Target: a transcriptional repressor from Actinomycetes, possibly one domain of it.

Target sequence: MTPPPGEPAHPTPTEILRARGLRATTARIAIIEALRAAEHPTVEALHRAVAPLGIALTTVYRTLETLEHAGVVWAIHVPETGRTYHVGTHPPHAHLLCESCGRLEDLEGVPPAADWAVPEGFSVAHVQVTVFGTCAACRDAPPA

Starting binder: SEIMSINIAMYEKDGKINIHVELRTKDRKVLELEVTIEKDPEKAFNYVKYVIQNPEKIMEEAEKWQREN

Co-folded model of the target and the binder:
């Protein structure tokens, strides 16, 4: 399969970090890889994934703070779970999180990007909206 | 008062729509609030728009909410 012309390659963790002026330490790379492998993990789930590499929980917290300030990761509040994280270059718009399967999808066309604009003279680096519901595949499944 | 991020979660609970708002500032302050709206998607998204368009007022409301909760 040949990628379409002009489509960007999927960046490696090192490429992601260096685009934001960050050193590509082993801990940062491992945490980004764990974020990509998991579906919106908590700090505790991330730590379980990287603990075999000798990465302490406090290092996970500090790394997530650094990555969030650099715009590499975003926190999502999930009801009953709390703060969860994902690596993303998502444009500021709404996402659907399926409560049944955990899939995170773009919620296209609602609301338009203009409705997310912050007022003139106020600085907001990132806006994220997550709508929780049931995706089409899960909606068609028999009730549990 | 520079805001790093606004994170909004919208979900159904008890036949209504709950909206959780988290604001993080560049100086690492975290402000949160939660509101409950009748189950009306148009009203819920209008509130989301209000949050994004009125960040200073929402920060004040979040500080009050956190003292009460």
């Amino acid at each position: 399969m040949t990628p379409p012309p002009g489509e960007p390659a999927h960046p490696t963790p090192t490429e992601i970090l260096r685009a934001r002026g960050l050193r590509a330490t082993t801990a940062r790379i491992a945490i980004i890889e764990a974020l990509r492998a998991a579906e919106h993990p908590t700090v505790e789930a991330l730590h379980r994934a990287v603990a075999p590499l000798g990465i302490a929980l406090t290092t996970v917290y500090r790394t997530l703070e650094t990555l969030e300030h650099a715009g590499v990761v975003w926190a999502i509040h999930v009801p009953e779970t709390g703060r969860t994280y994902h690596v993303g270059t998502h444009p500021p718009h709404a996402h659907l999180l399926c409560e049944s399967c955990g899939r995170l999808e773009d919620l296209e066309g609602v609301p338009p990007a203009a409705d997310w604009a912050v007022p003139e003279g106020f600085s907001v680096a990132h806006v994220q909206v997550t709508v929780f519901g049931t995706c089409a595949a899960c909606r068609d499944a028999p009730p549990a | 008062s520079e805001i790093m991020s606004i994170n909004i979660a919208m979900y159904e609970k008890d036949g209504k729509i709950n909206i959780h708002v988290e604001l993080r500032t560049k100086d690492r302050k975290v402000l949160e609030l939660e509101v409950t709206i009748e189950k009306d998607p148009e009203k819920a998204f209008n509130y989301v728009k209000y949050v994004i368009q009125n960040p200073e007022k929402i920060m004040e409301e979040a500080e009050k909410w956190q003292r009460e909760n």

All structures and binding outcomes here come from computation rather than measurement.

## Candidate 1: position 52

Is predicted binding gained or reduced with binder Ile52 to Trp?

Result: Reduced, so the start remains the parent sequence, the best design so far. Ile52, in the binder's first helix, rests against target Trp116 and Val127. With Trp the binder cannot be placed reliably, perhaps because this site is particular about shape.

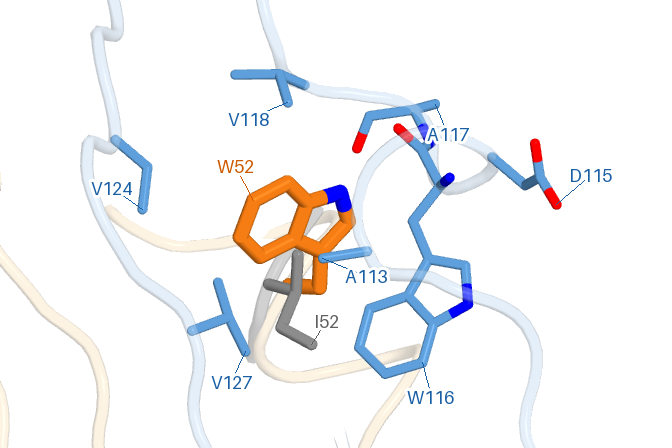
Ile52 to Trp near target Trp116 and Val127, with the old side chain gray, the new one orange and target residues blue. Throughout, dashed lines are the polar contacts of just the one model drawn; the text goes by what most predictions agree on, which may be fewer bonds.

## Candidate 2: position 24

Would Arg24 to Gln likely compromise the binder's hold?

Result: Unlikely; the predicted hold stays about the same. On the binder's second strand, Gln replaces a like-charge encounter with target Arg83 by a hydrogen bond. That looks favorable, but binder Ser5 loses contact with target His126. The swap is dropped.

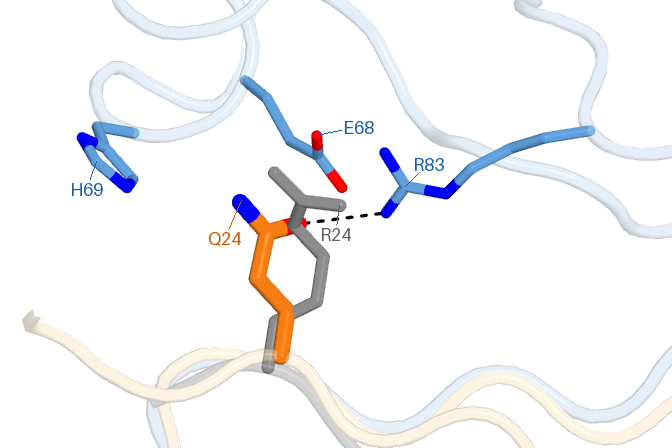
Arg24 to Gln near target Arg83.

## Candidate 3: positions 28 and 53

Briefly: Arg28 to Tyr plus Gln53 to Met, and predicted binding?

Result: They impair it and are dropped. Binder position 28, on the third strand, trades a salt bridge with target Glu65 for packing. Helical position 53 goes from grazing target Pro119 to resting on it. Contacts with target His126 and Val131 disappear elsewhere, which may outweigh that gain.

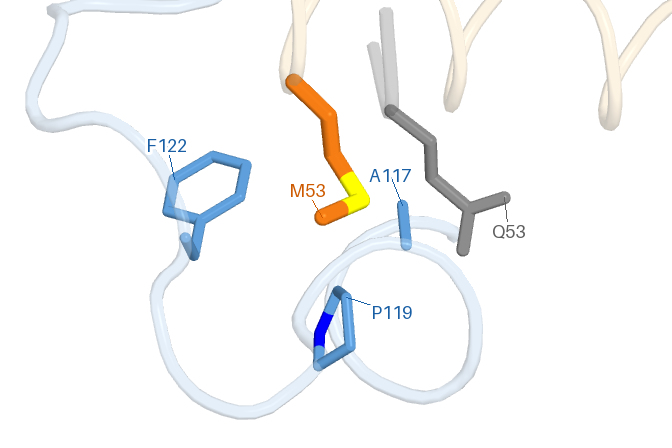
Gln53 to Met near target Ala117 and Pro119.

## Candidate 4: positions 10 and 20

If Met10 to Asn and His20 to Ser were made, would modelled binding suffer?

Result: Yes, severely, and the parent sequence stays. Binder Met10, on the first strand, covers target Val131 and forms backbone hydrogen bonds with target Thr130 and Phe132. Binder His20 leans on target His77. Small polar replacements plausibly strip away this packing, but no dependable complex emerges, and neither swap can be blamed alone.

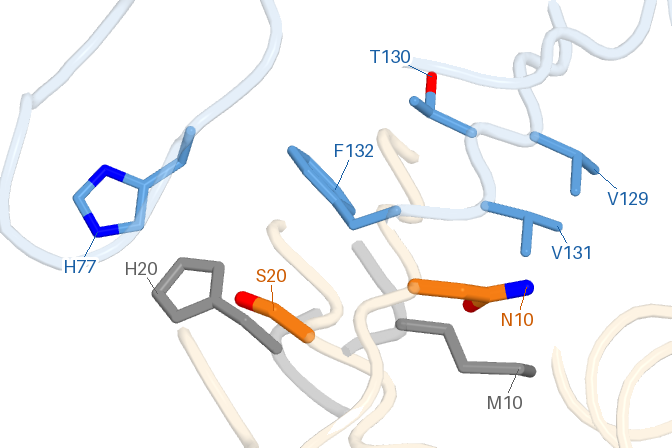
Met10 to Asn and His20 to Ser near target His77, Val131 and Phe132.

## Candidate 5: positions 28 and 56

Would Arg28 to Tyr with Glu56 to Asp disrupt predicted binding?

Result: No, it looks undisturbed, and the parent sequence is retained. Binder Tyr28 again gives up the salt bridge to target Glu65, while Asp56, in the second helix, still touches target Phe122. The bridge seems dispensable, which casts suspicion on Met53 in candidate 3.

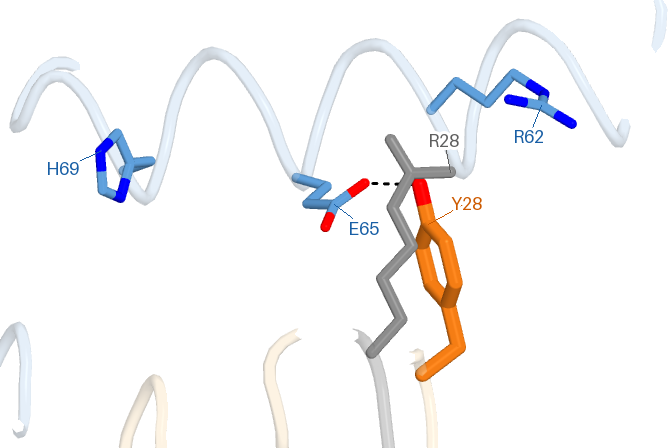
Arg28 to Tyr near target Glu65.

## Candidate 6: positions 11 and 22

Is Tyr11 to Trp with Glu22 to Lys a predicted gain in affinity?

Result: No, predicted affinity falls, and both are discarded. Binder Tyr11 lies against target Pro79 and Phe132, and binder Glu22, on the second strand, forms a salt bridge with target Arg83. Lys could repel that arginine and Trp could crowd its site, but the modelled complex is too uncertain to tell.

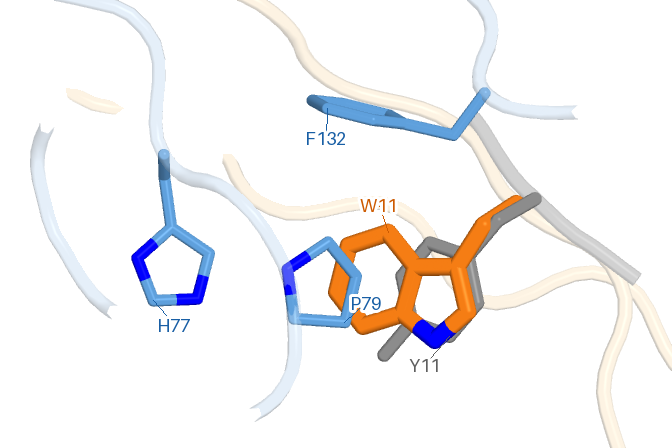
Tyr11 to Trp near target Pro79 and Phe132.

## Candidate 7: position 2

Is computed binding gained or reduced with Glu2 to His?

Result: Neither; it is essentially unchanged. Near the start of the binder's first strand, His only brushes target Ser123, where Glu rested. Binder Ser1 picks up target Phe122, perhaps compensating. Glu2 stays.

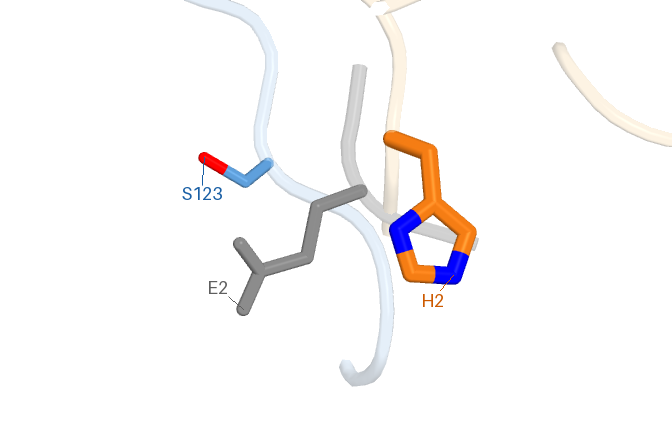
Glu2 to His beside target Ser123.

## Candidate 8: positions 20 and 52

Would His20 to Thr plus Ile52 to Leu likely compromise the hold?

Result: Yes, the predicted hold weakens, so neither is kept. Binder Leu52 preserves contact with target Trp116 and Val127, but Thr20 no longer reaches target His77. Backbone hydrogen bonds to target Ser123 and His126 also vanish. Either the shorter side chain at 20 or the altered branching at 52 could be responsible.

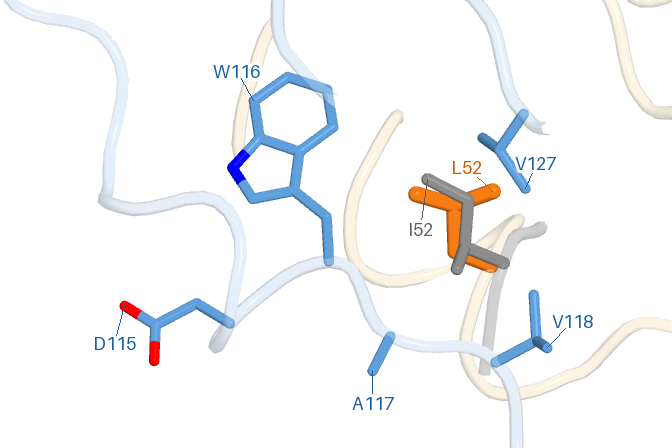
Ile52 to Leu near target Trp116 and Val127.

## Candidate 9: position 9

Briefly: Ala9 to Gly and predicted binding?

Result: No real effect. The binder's first strand loses a methyl group that sat against target His77 and Phe132, while binder Asn7 settles against target Gln128. The methyl appears to contribute little, though Ala9 remains.

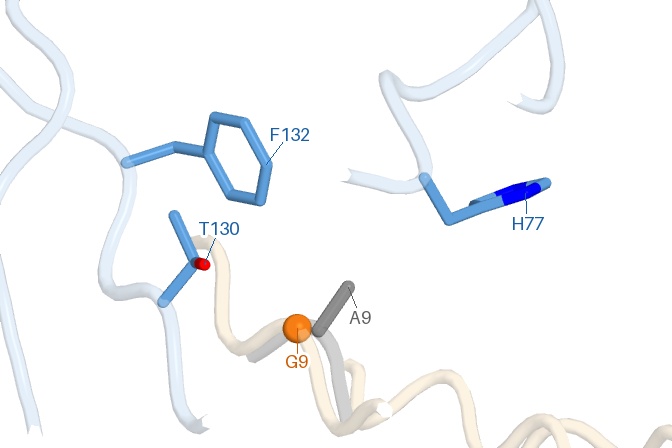
Ala9 to Gly near target His77 and Phe132.

## Candidate 10: position 6

If Ile6 to Ala were made, would predicted binding suffer?

Result: No, it would hold about steady. Binder Ala6 gives up packing on target Val124 and Val127 but keeps the backbone hydrogen bonds to target His126 and Gln128. Strand pairing may be enough to anchor this position. The parent sequence is unchanged.

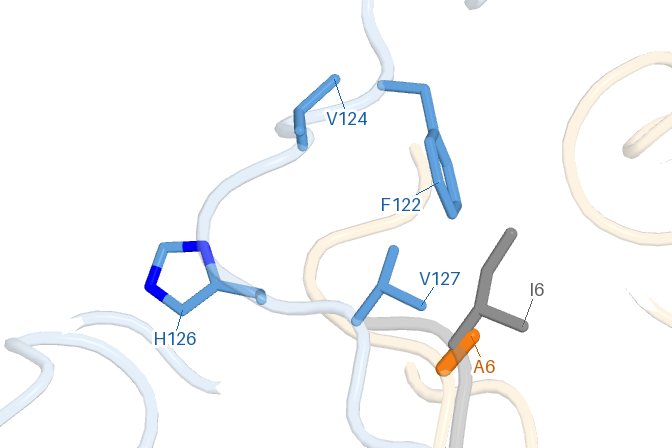
Ile6 to Ala near target Val124 and Val127.

## Candidate 11: position 7

Would Asn7 to Thr disrupt modelled binding?

Result: No, it enhances modelled binding, and this becomes the parent sequence. Binder Asn7 only skims target Ala75 and Gln128, whereas Thr hydrogen-bonds to target Arg83. Threonine's branched side chain also suits strands, so it may steady the pairing as well.

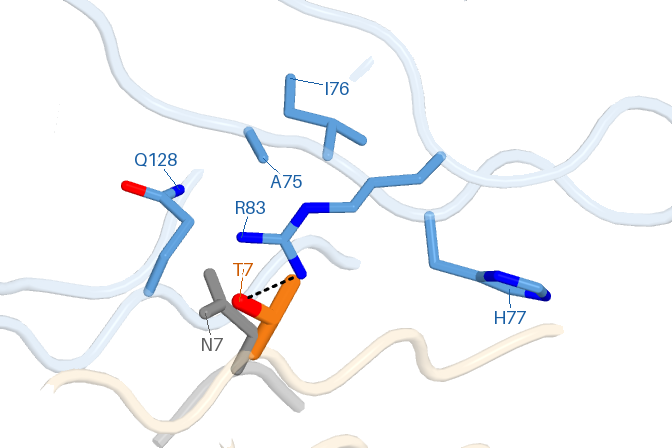
Asn7 to Thr near target Ala75, Arg83 and Gln128.

## Candidate 12: positions 6 and 56

Is Ile6 to Tyr with Glu56 to Asp a predicted gain in affinity?

Result: Yes, predicted affinity improves, and both carry forward. In this parent sequence Ile6 reaches target Val124, while Tyr spans Val127 too, with its backbone bonds intact. Binder Asp56 stays on target Phe122. The ring's broader coverage is a plausible cause, although Ala was tolerated here and Tyr is not tested alone.

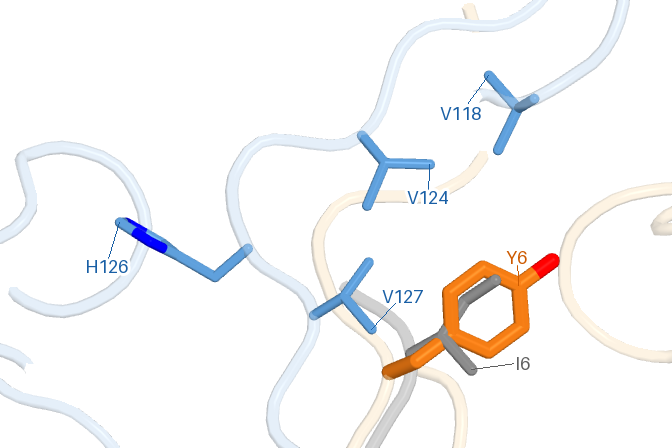
Ile6 to Tyr near target Val124 and Val127.

## Candidate 13: positions 4, 22 and 26

Is predicted binding gained or reduced with Met4 to Ile, Glu22 to Asp and Lys26 to Gly?

Result: Gained, by a wide margin, and all three enter the parent sequence. Binder Ile4 keeps target His69 and His126 but releases Glu65 and Ala125. Binder Asp22 preserves the salt bridge to target Arg83, and loop position 26 has no lasting target contact before or after.

The binder's tip gains hydrogen bonds: Ser1 and Ile3 pair with the backbone of target Ser123 and Ala125, and Glu2 bonds to target His69. Better strand pairing probably explains the gain, but no single swap can take the credit.

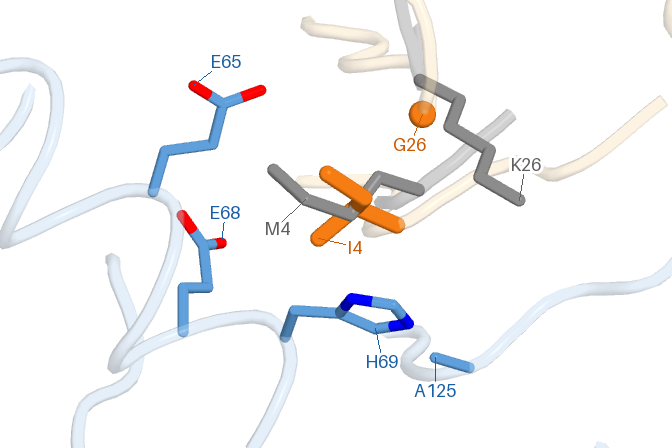
Met4 to Ile and Lys26 to Gly, with target Glu65, His69 and Ala125.

## Candidate 14: position 8

Would Ile8 to Leu likely compromise the hold?

Result: Unlikely; the computed hold barely moves. Both side chains on the binder's first strand cover target Val129, and backbone bonds to target Gln128 and Thr130 persist. Either hydrophobic shape seems to serve, and Ile8 stays.

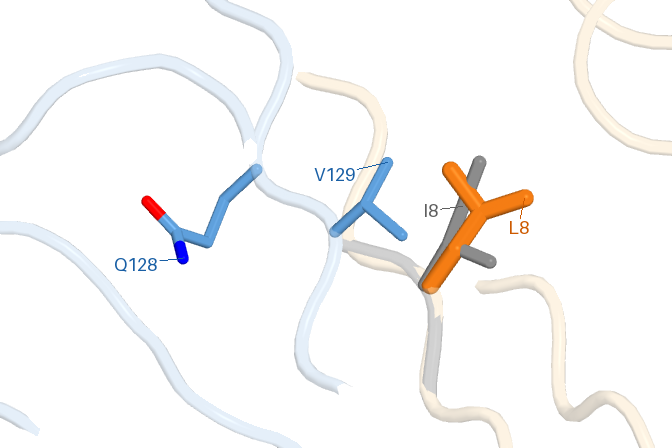
Ile8 to Leu near target Gln128 and Val129.

## Candidate 15: positions 3 to 5

Briefly: Ile3 to Glu, Ile4 to Met and Ser5 to Asp, and predicted binding?

Result: They impair it greatly and are dropped. Binder position 3 leaves target Phe122 and Val124, and Met4 takes over Phe122 and the backbone bonds to target Ser123 and Ala125. Binder position 5 exchanges hydrogen bonds with target Glu68 and Arg83 for bonds with His126, and the tip loses its own. The strand seems to slip out of alignment, possibly because charged Glu suits the hydrophobic patch poorly.

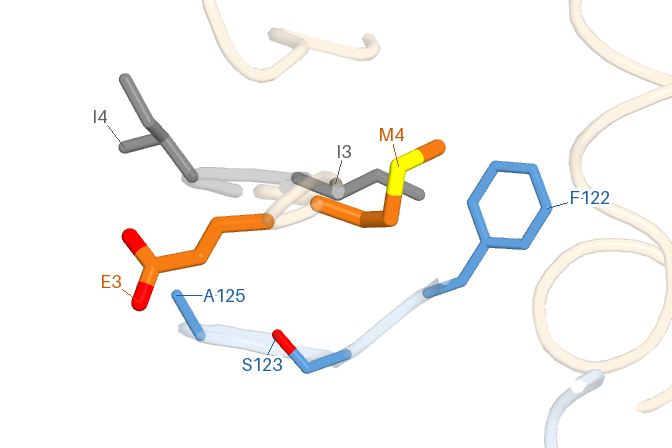
Ile4 to Met and Ile3 to Glu near target Phe122, Ser123 and Ala125, with the old binder laid onto the new pose.

## Candidate 16: positions 11 and 34

If Tyr11 to Arg and Glu34 to Arg were made, would predicted binding suffer?

Result: Yes, heavily, so neither is adopted. Binder Arg11 still touches target Pro79 and Phe132 and adds a salt bridge to target Glu99. Position 34, on the third strand, stays off the target. Yet the binder's distant tip rearranges, losing Ser1's backbone bonds and Glu2's bond to target His69. The local contacts do not explain this.

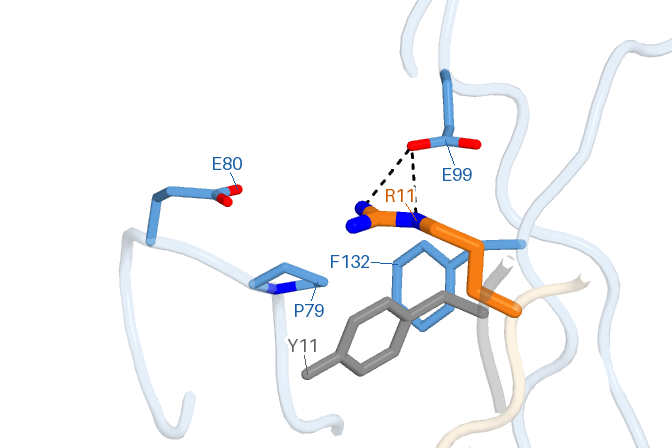
Tyr11 to Arg near target Pro79, Glu99 and Phe132.

## What the target wants

Candidate 13 is best overall, with a confidently modelled interface and much better predicted binding than the start.

Final binder: SEIISYTIAMYEKDGKINIHVDLRTGDRKVLELEVTIEKDPEKAFNYVKYVIQNPDKIMEEAEKWQREN

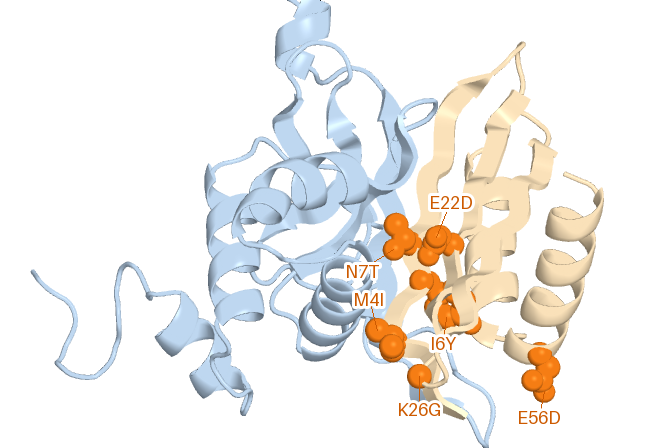
The whole final complex, target pale blue and binder pale orange, with side chains that differ from the start as orange spheres.

The predictions favor a first strand that pairs, backbone to backbone, with the target from Gly121 to Phe132. Hydrophobic binder side chains line it: Ile3 on target Phe122 and Val124, Tyr6 on Val124 and Val127, Ile or Leu at 8 on Val129, Met10 on Val131, and Tyr11 on Pro79 and Phe132. Binder Ile52 adds helical packing on target Trp116 and Val127.

Around target Arg83, they favor small hydroxyl side chains at binder positions 5 and 7 and an acid at 22. Binder Ile4 and His20 cover target His69 and His77. Ile4, Tyr6, Asp22, Gly26 and Asp56 all arrive in combinations, so their individual worth is uncertain.

They disfavor Trp at 52 and combinations that put charges at 3 and 5, shrink 20, reverse the charge at 22 or replace Tyr11. A new contact is no guarantee of better predicted binding, especially when strand pairing is lost elsewhere.